# Tuning a minibinder against GlcG

The target is the GlcG protein from a Dehalococcoidia bacterium.

Target sequence: MIEQQTLGLAEAEKAVTAMTEEASKGGRPMSMAVVDAWGNLISFARMNGASPLTARMAINKAYTAASFGIDTRNVNQWFKDAGKDVAWYDDHRLTVIHGGVAIRTKEGTLVGAIGTSGRHEDEDEALALVGKKALEDDI

Starting binder: NKKERKELVEELKDIVRNFLGGVKRQGSVVFDTKEQIRKMFKKRLKEIKKEAKELGLSEEMEEYLEEMEEKLEKYLEKN

Co-folded model of the target and the binder:
């Protein structure tokens, strides 16, 4: 029998609020997702005007970061370095597009992940990092 | 200033710490050999060392980066 620490609803909503506030300052509307340590969705927001594809991508980026325990930017590089294709995992939710960010405690325990979509992938990642920063005192 | 330097150092350390955590979680699933994992991890540490140098933080980061490389090696020997 094992215990697993994970983000809860309060932490997920705190991150989504911080990201929504930041994204509202200007630019294209976005979607934001926070998942638990198992990659299951806890909280989600889609800004008015963000396309349905941004919603799926935000969720998938969060899921991928939780699954691998690293940011999706690094998943992309890992598959390149290994000479492998993420599609071989036969899980269509996996994506290597930047914008998924793993969330760990200071002790190194993976507790969940954040994913965002709606702008350039580096801007998506920057917004996810705002959400992560908002949790720094909780993790 | 001194507070800003501390924050930048913690950000760089967090990047390395998270990367090692990912290796422990899925490294052996993605990579076929321990040598591939070592090579990939060393490449990442070199990038962080370069960033630290550009920010004037080489001295603050040197011992930490050596420590993290040793942690990877111990992990790979055990697993």
């Amino acid at each position: 029998m094992i215990e697993q620490q994970t983000l809860g609803l309060a932490e997920a909503e705190k991150a989504v609020t911080a990201m929504t506030e930041e994204a509202s300052k200007g630019g294209r509307p976005m979607s934001m997702a926070v998942v638990d340590a198992w990659g299951n969705l806890i909280s989600f927001a889609r800004m008015n005007g963000a396309s349905p594809l941004t919603a799926r991508m935000a969720i998938n980026k969060a899921y991928t970061a939780a699954s691998f325990g690293i940011d999706t930017r690094n998943v992309n590089q890992w598959f390149k370095d290994a000479g492998k294709d993420v599609a071989w995992y036969d899980d269509h939710r996996l994506t290597v597009i930047h914008g998924g960010v793993a969330i760990r405690t200071k002790e190194g325990t993976l507790v969940g992940a954040i994913g965002t979509s709606g702008r350039h992938e580096d801007e998506d990642e920057a917004l996810a990092l705002v959400g992560k920063k908002a949790l720094e005192d909780d993790i | 200033n001194k507070k800003e330097r501390k924050e930048l150092v913690e950000e760089l350390k967090d990047i390395v710490r998270n990367f090692l955590g990912g290796v422990k979680r899925q490294g052996s699933v993605v990579f076929d050999t321990k040598e591939q994992i070592r090579k990939m991890f060393k490449k990442r540490l070199k990038e962080i060392k370069k960033e630290a140098k550009e920010l004037g933080l080489s001295e603050e980061m040197e011992e930490y980066l050596e420590e993290m490389e040793e942690k990877l090696e111990k992990y790979l020997e055990k697993n």

Every structure and every effect on binding described here is a computational prediction, not a measurement.

## 1. Positions 17 and 27

The binder receives lysine in place of Arg17 and glutamate in place of Gly27, both in its first helix, and predicted affinity is far lower. Arg17 only grazed the target's Lys106, as Gly27 did its Trp78. The variant cannot be placed reliably on the target. A charged side chain may not fit where glycine sat, but the two mutations cannot be separated.

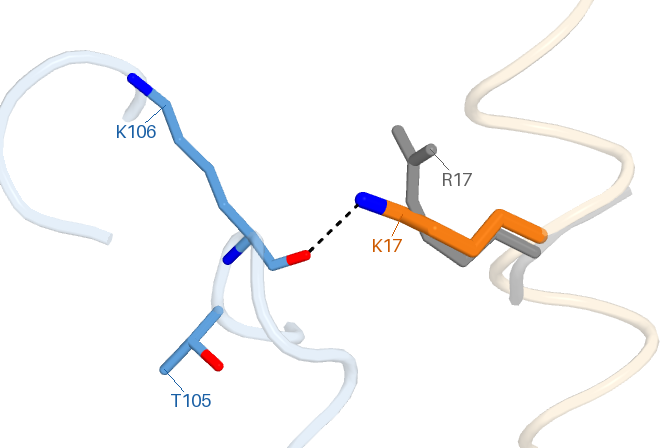
Lysine in place of Arg17 near target Thr105 and Lys106, with the old side chain gray, the new one orange and target residues blue. The close-ups each come from a single predicted structure, whose polar contacts are dashed; the text counts only contacts that most of the models share.

## 2. Position 26

Alanine in place of Gln26, in the first helix, gives much higher predicted affinity. Glutamine hydrogen-bonded to the backbone of target Ser67 and lay against target Phe68. Alanine keeps only the Phe68 contact, while binder Arg25 gains a hydrogen bond to the backbone of target Ala37. A methyl group may let the helix settle more comfortably, outweighing the lost bond. This variant becomes the current lead.

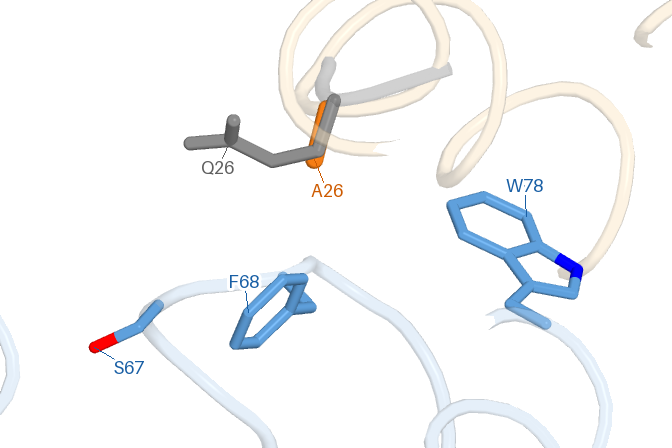
Alanine in place of Gln26, with target Ser67, Phe68 and Trp78.

## 3. Positions 26 and 30

With isoleucine in place of Ala26 and phenylalanine in place of Val30, predicted affinity falls steeply. Both original residues rest on target Phe68, and Val30 also meets target Trp78 and Phe79. No dependable binding geometry emerges for the variant, perhaps because the added bulk overfills this aromatic patch.

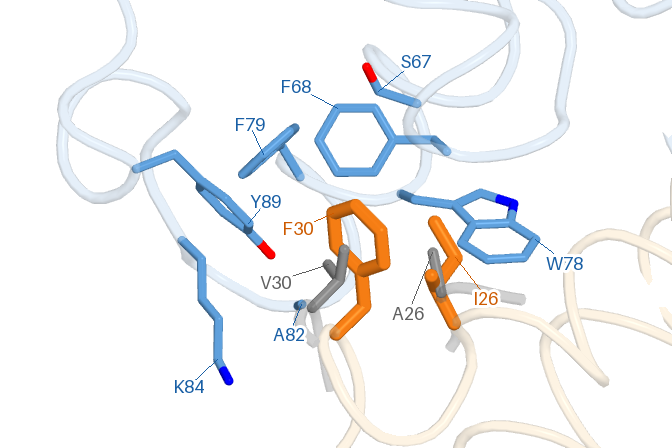
Isoleucine in place of Ala26 and phenylalanine in place of Val30, around target Phe68, Trp78 and Phe79.

## 4. Position 44

Histidine in place of Arg44, in the second helix, leaves predicted affinity about the same. Arginine had no lasting contact with the target, and histidine only brushes its Asn74 and Trp78. The position seems peripheral, and the current lead stays.

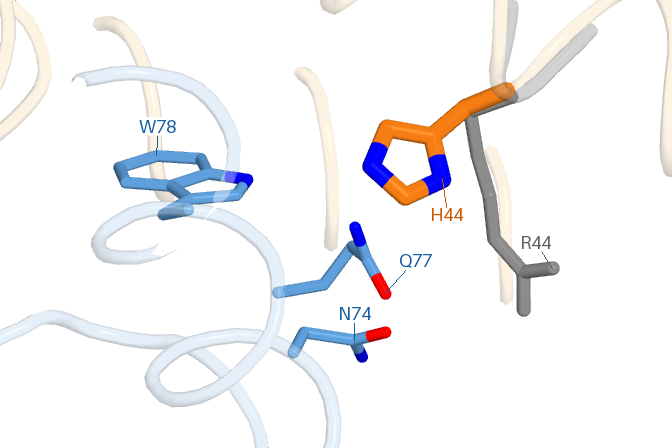
Histidine in place of Arg44, near target Asn74, Gln77 and Trp78.

## 5. Position 31

Predicted affinity is much lower with lysine in place of Phe31, in the loop between the first and second helices. The ring lay across target Trp78, Asp81 and Ala82, and without it the model finds no convincing complex. A flexible, charged chain is probably a poor substitute for that broad nonpolar face, even with an aspartate nearby.

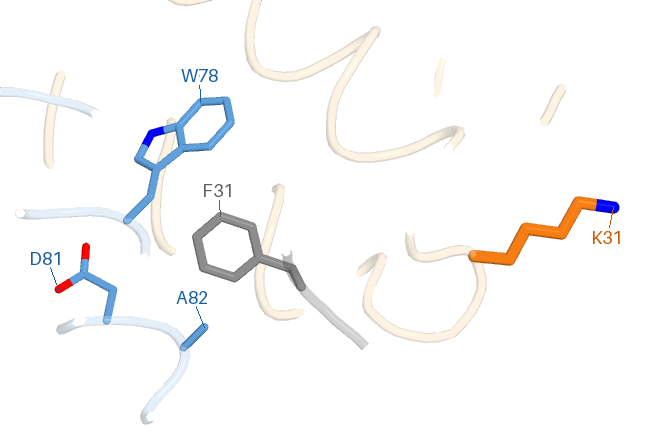
Lysine in place of Phe31, overlaid on the earlier design's pose beside target Trp78, Asp81 and Ala82.

## 6. Position 40

Leucine in place of Met40, in the second helix, makes little difference to predicted affinity. Either hydrophobic side chain leans on target Trp78. Binder Phe19 gains contact with target Ile70, while the Arg25 bond to target Ala37 and the salt bridge from binder Lys43 to target Asp81 disappear. These shifts may cancel, or may matter little. Leucine is not kept.

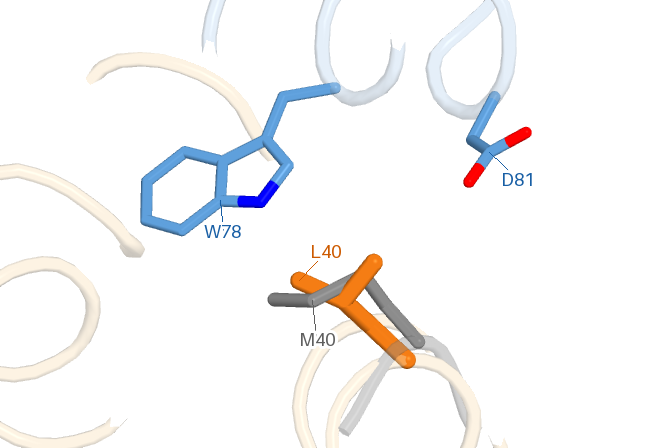
Leucine in place of Met40, with target Trp78 and Asp81.

## 7. Positions 26 and 54

This step puts glutamate in place of Ala26 and lysine in place of Glu54, and predicted affinity drops sharply. Position 54, in the second helix, makes no regular target contact with either residue. Glu26 still meets target Phe68, but binder Val29 loses its backbone hydrogen bond to target Tyr89, and Arg25 its bond to target Ala37. New polar contacts from binder Glu11 and Asn18 do not compensate. Charge against an aromatic ring is the likelier cause, though it is not isolated.

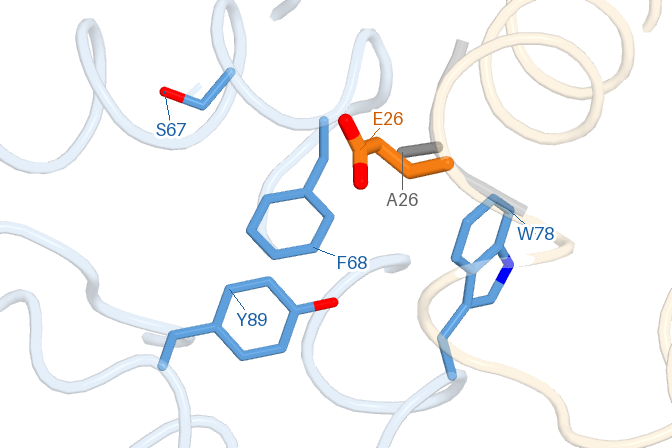
Glutamate in place of Ala26, with target Ser67, Phe68, Trp78 and Tyr89.

## 8. Position 17

Glutamate in place of Arg17 lowers predicted affinity. A faint contact with target Lys106 gives way to an equally faint one with target Arg104, so the reversed charge earns no salt bridge. Binder Asn18 picks up target Ile70 and Asp71, but Val23 leaves target Trp78 and Arg25 loses its bond to the backbone of target Ser67. The cost may come from a shift of the helix.

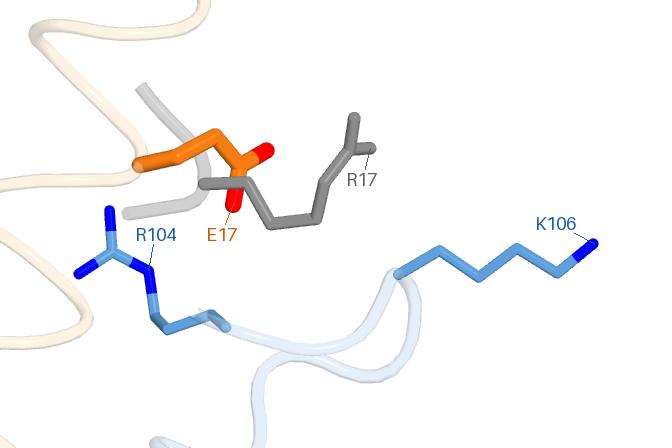
Glutamate in place of Arg17, near target Arg104 and Lys106.

## 9. Positions 31 and 36

Asparagine in place of Phe31, together with arginine in place of Gln36, gives far lower predicted affinity. Gln36, in the second helix, scarcely reached target Ala82, whereas Phe31 covered it along with Trp78 and Asp81. The variant's position on the target is uncertain. Losing the ring could explain this, as in step 5, although the arginine may contribute.

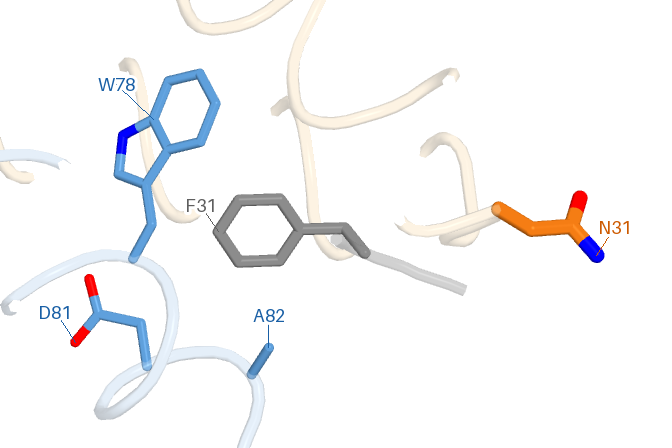
Asparagine in place of Phe31, superimposed on the earlier design's pose with target Trp78, Asp81 and Ala82.

## 10. Position 32

With glutamine in place of Asp32, in the loop, predicted affinity is lower. Aspartate formed a salt bridge with target Lys84, which the neutral glutamine hardly reaches. The negative charge appears to be what this position contributes.

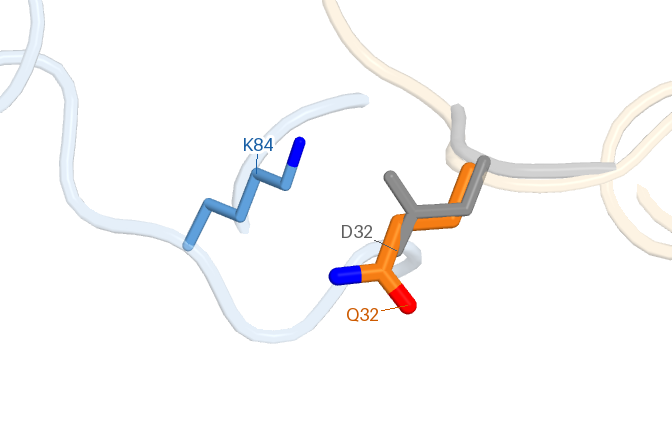
Glutamine in place of Asp32, beside target Lys84.

## 11. Positions 17 and 32

Combining glutamate in place of Arg17 with threonine in place of Asp32 yields lower predicted affinity. Glu17 again just skims target Arg104, with which binder Asn18 now makes a hydrogen bond instead of a packing contact. Thr32 cannot keep the salt bridge to target Lys84. Glu17 is already costly alone, so threonine's share is unknown.

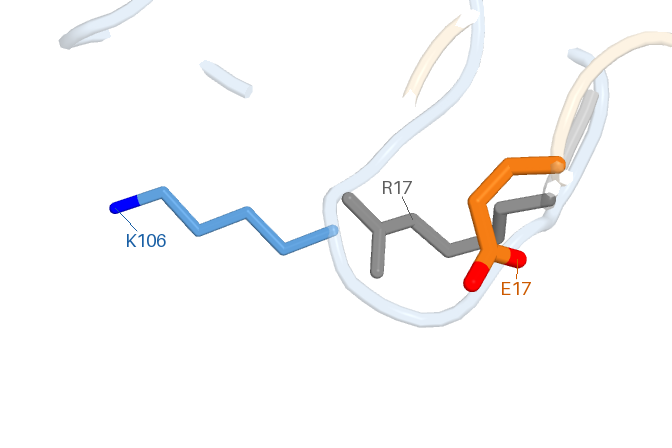
Glutamate in place of Arg17, near target Lys106.

## 12. Positions 26 and 30

Predicted affinity is far lower with asparagine in place of Ala26 and phenylalanine in place of Val30. Asn26 hydrogen-bonds to the backbone of target Ser67 and Phe68, and Phe30 extends valine's contacts to target Ala82 and Tyr89. However, binder Arg25 loses its bonds to target Ala37 and Ala66 and its contact with Phe68. The larger residues may together displace the arginine, so richer local contacts need not improve the whole interface.

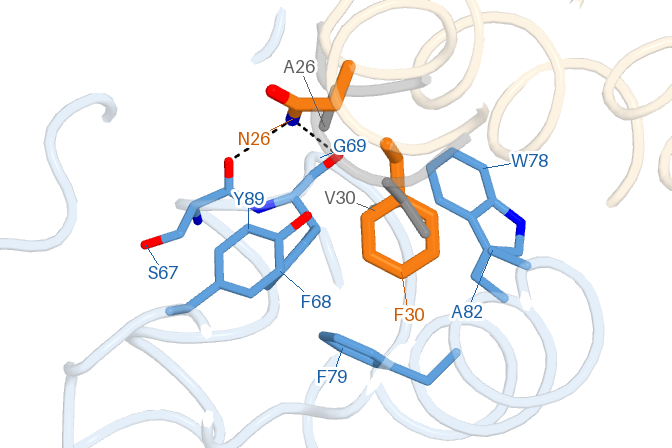
Asparagine in place of Ala26 and phenylalanine in place of Val30, among target Ser67, Phe68, Trp78, Phe79 and Tyr89.

## 13. Position 31

Valine in place of Phe31 brings a large fall in predicted affinity. It no longer reaches target Trp78 or Asp81 and only skirts Ala82 and Lys84. Elsewhere, binder Phe19 gains target Ile70 and Arg25 loses target Ala37. Being hydrophobic is apparently not enough here without the ring's reach.

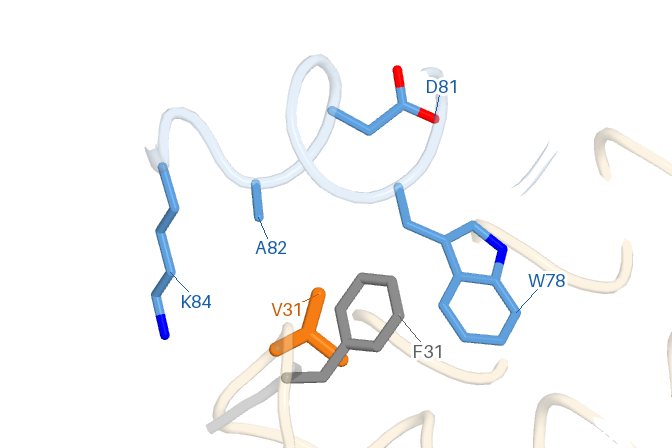
Valine in place of Phe31, with target Trp78, Asp81, Ala82 and Lys84.

## 14. Positions 19 and 40

Tyrosine in place of Phe19, in the first helix, and isoleucine in place of Met40 give higher predicted affinity. Tyrosine retains the contacts with target Asn74 and Trp78, adds Ile70, and hydrogen-bonds to Trp78. Position 40 moves from target Trp78 to Asp81, and binder Arg25 gives up target Ala37. A ring that both packs and hydrogen-bonds is an attractive explanation, but neither mutation is tested alone. Both join Ala26 in the current lead.

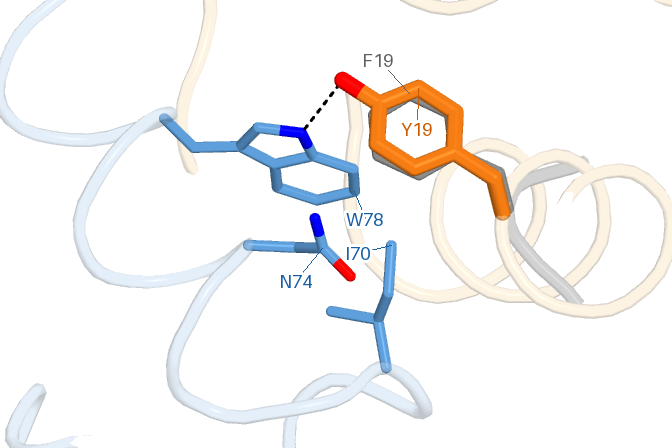
Tyrosine in place of Phe19, with target Ile70, Asn74 and Trp78.

## 15. Positions 14 and 21

With phenylalanine in place of Asp14 and valine in place of Gly21, both in the first helix, predicted affinity is much lower. The salt bridge to target Lys132 gives way to glancing contacts with target Arg104, Thr105 and Lys106. Val21 presses against Arg104, but the backbone hydrogen bond that glycine made to it is gone. Either loss could be responsible, and a new bond from binder Arg17 to the Lys106 backbone does not offset them.

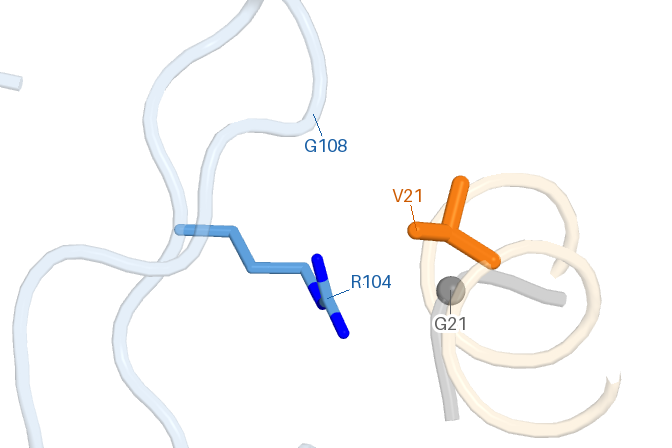
Valine in place of Gly21, near target Arg104 and Gly108.

## 16. Position 26

Isoleucine in place of Ala26, this time alone, sends predicted affinity far lower. It keeps target Phe68 and adds Trp78, so the contacts do not explain the loss. Crowding by the branched side chain would fit the other results at this position.

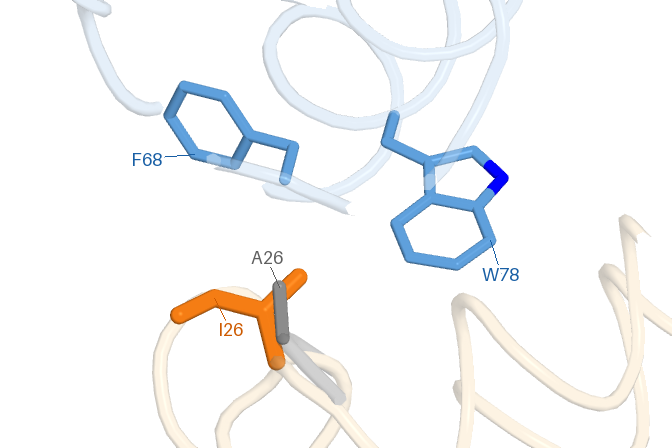
Isoleucine in place of Ala26, with target Phe68 and Trp78.

## 17. Position 32

Tryptophan in place of Asp32 lowers predicted affinity greatly. The indole lies against target Trp78 and Ala82, at the expense of the Lys84 salt bridge. Binder Arg25 exchanges target Ala66, Phe68 and Leu110 for Gly69, while Arg17 gains target Thr105 and Lys106. Beyond removing the charge, the bulky ring seems to shift how the binder sits.

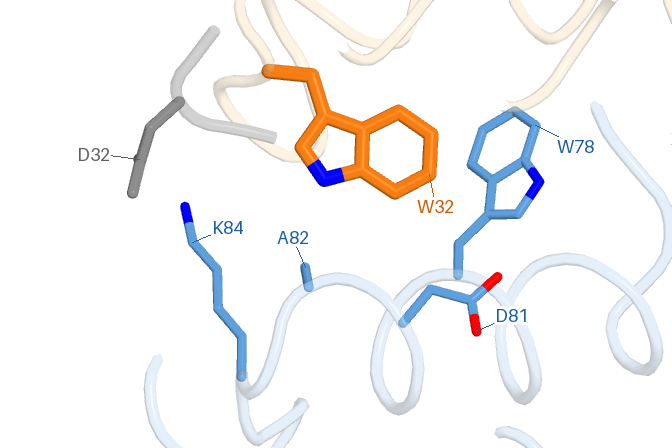
Tryptophan in place of Asp32, with target Trp78, Asp81, Ala82 and Lys84.

## 18. Positions 26 and 40

Glutamate in place of Ala26 and methionine in place of Ile40 leave predicted affinity far lower. Methionine returns from target Asp81 to Trp78. Glu26 stays against target Phe68, and binder Val29 again loses its backbone bond to target Tyr89. The echo of step 7 points toward glutamate, without excluding a cost from methionine.

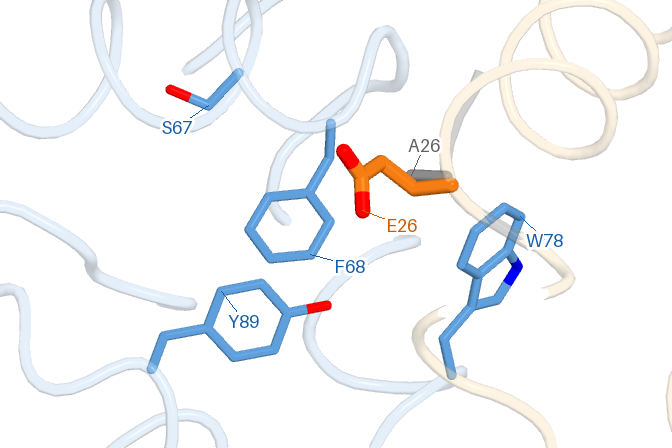
Glutamate in place of Ala26, among target Ser67, Phe68, Trp78 and Tyr89.

## 19. Positions 25 and 31

Lysine in place of Arg25 and isoleucine in place of Phe31 give lower predicted affinity. Lysine lies along target Ser67, Phe68, Gly69 and Leu110 but lacks arginine's hydrogen bonds to the Ala66 and Ser67 backbone. Isoleucine holds target Trp78 and loses Asp81 and Ala82, while binder Arg17 settles against target Lys106. Each mutation keeps only part of the original role, and either may account for the decline.

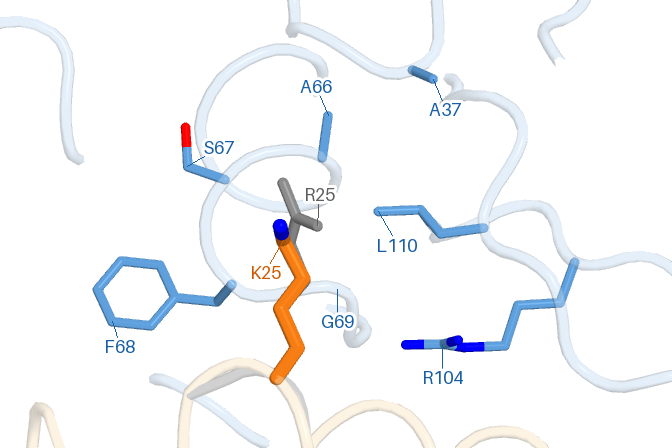
Lysine in place of Arg25, with target Ala66, Ser67, Phe68, Gly69 and Leu110.

## The resulting design

The best design is that of step 14, carrying Tyr19, Ala26 and Ile40. Its interface is modelled with confidence, and its predicted affinity is far higher than the starting binder's.

Final binder: NKKERKELVEELKDIVRNYLGGVKRAGSVVFDTKEQIRKIFKKRLKEIKKEAKELGLSEEMEEYLEEMEEKLEKYLEKN

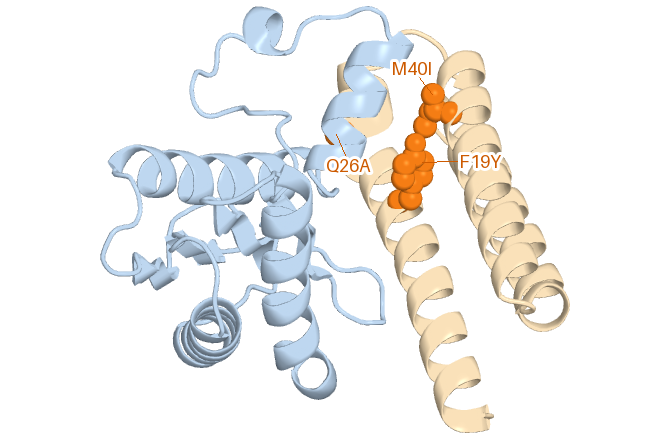
The final complex, with the target pale blue, the binder pale orange and side chains that differ from the start as orange spheres.

## What this target wants from a binder

The predictions favor a close fit over the target's Phe68, Trp78 and Phe79. The clearest preferences on the binder are for small alanine at position 26 and a phenylalanine ring at 31. Val30 sits on the same patch, with Val23 and Val29 against target Trp78 and Tyr89. Tyrosine at 19 and isoleucine at 40 are favored as a pair, while position 44 tolerates histidine.

Around this core, the models favor aspartate at 32 for target Lys84. Arg25 bonding to the target backbone, Asp14 pairing with target Lys132 and Gly21 beside target Arg104 also look worth keeping, though each is changed only alongside another residue.

The predictions argue against larger residues at 26, smaller or polar ones at 31, neutral or bulky ones at 32, and glutamate at 17. Phenylalanine at 30 and glutamate at 27 are suspect on weaker evidence. Above all, they caution against adding a local contact at the expense of the fit nearby.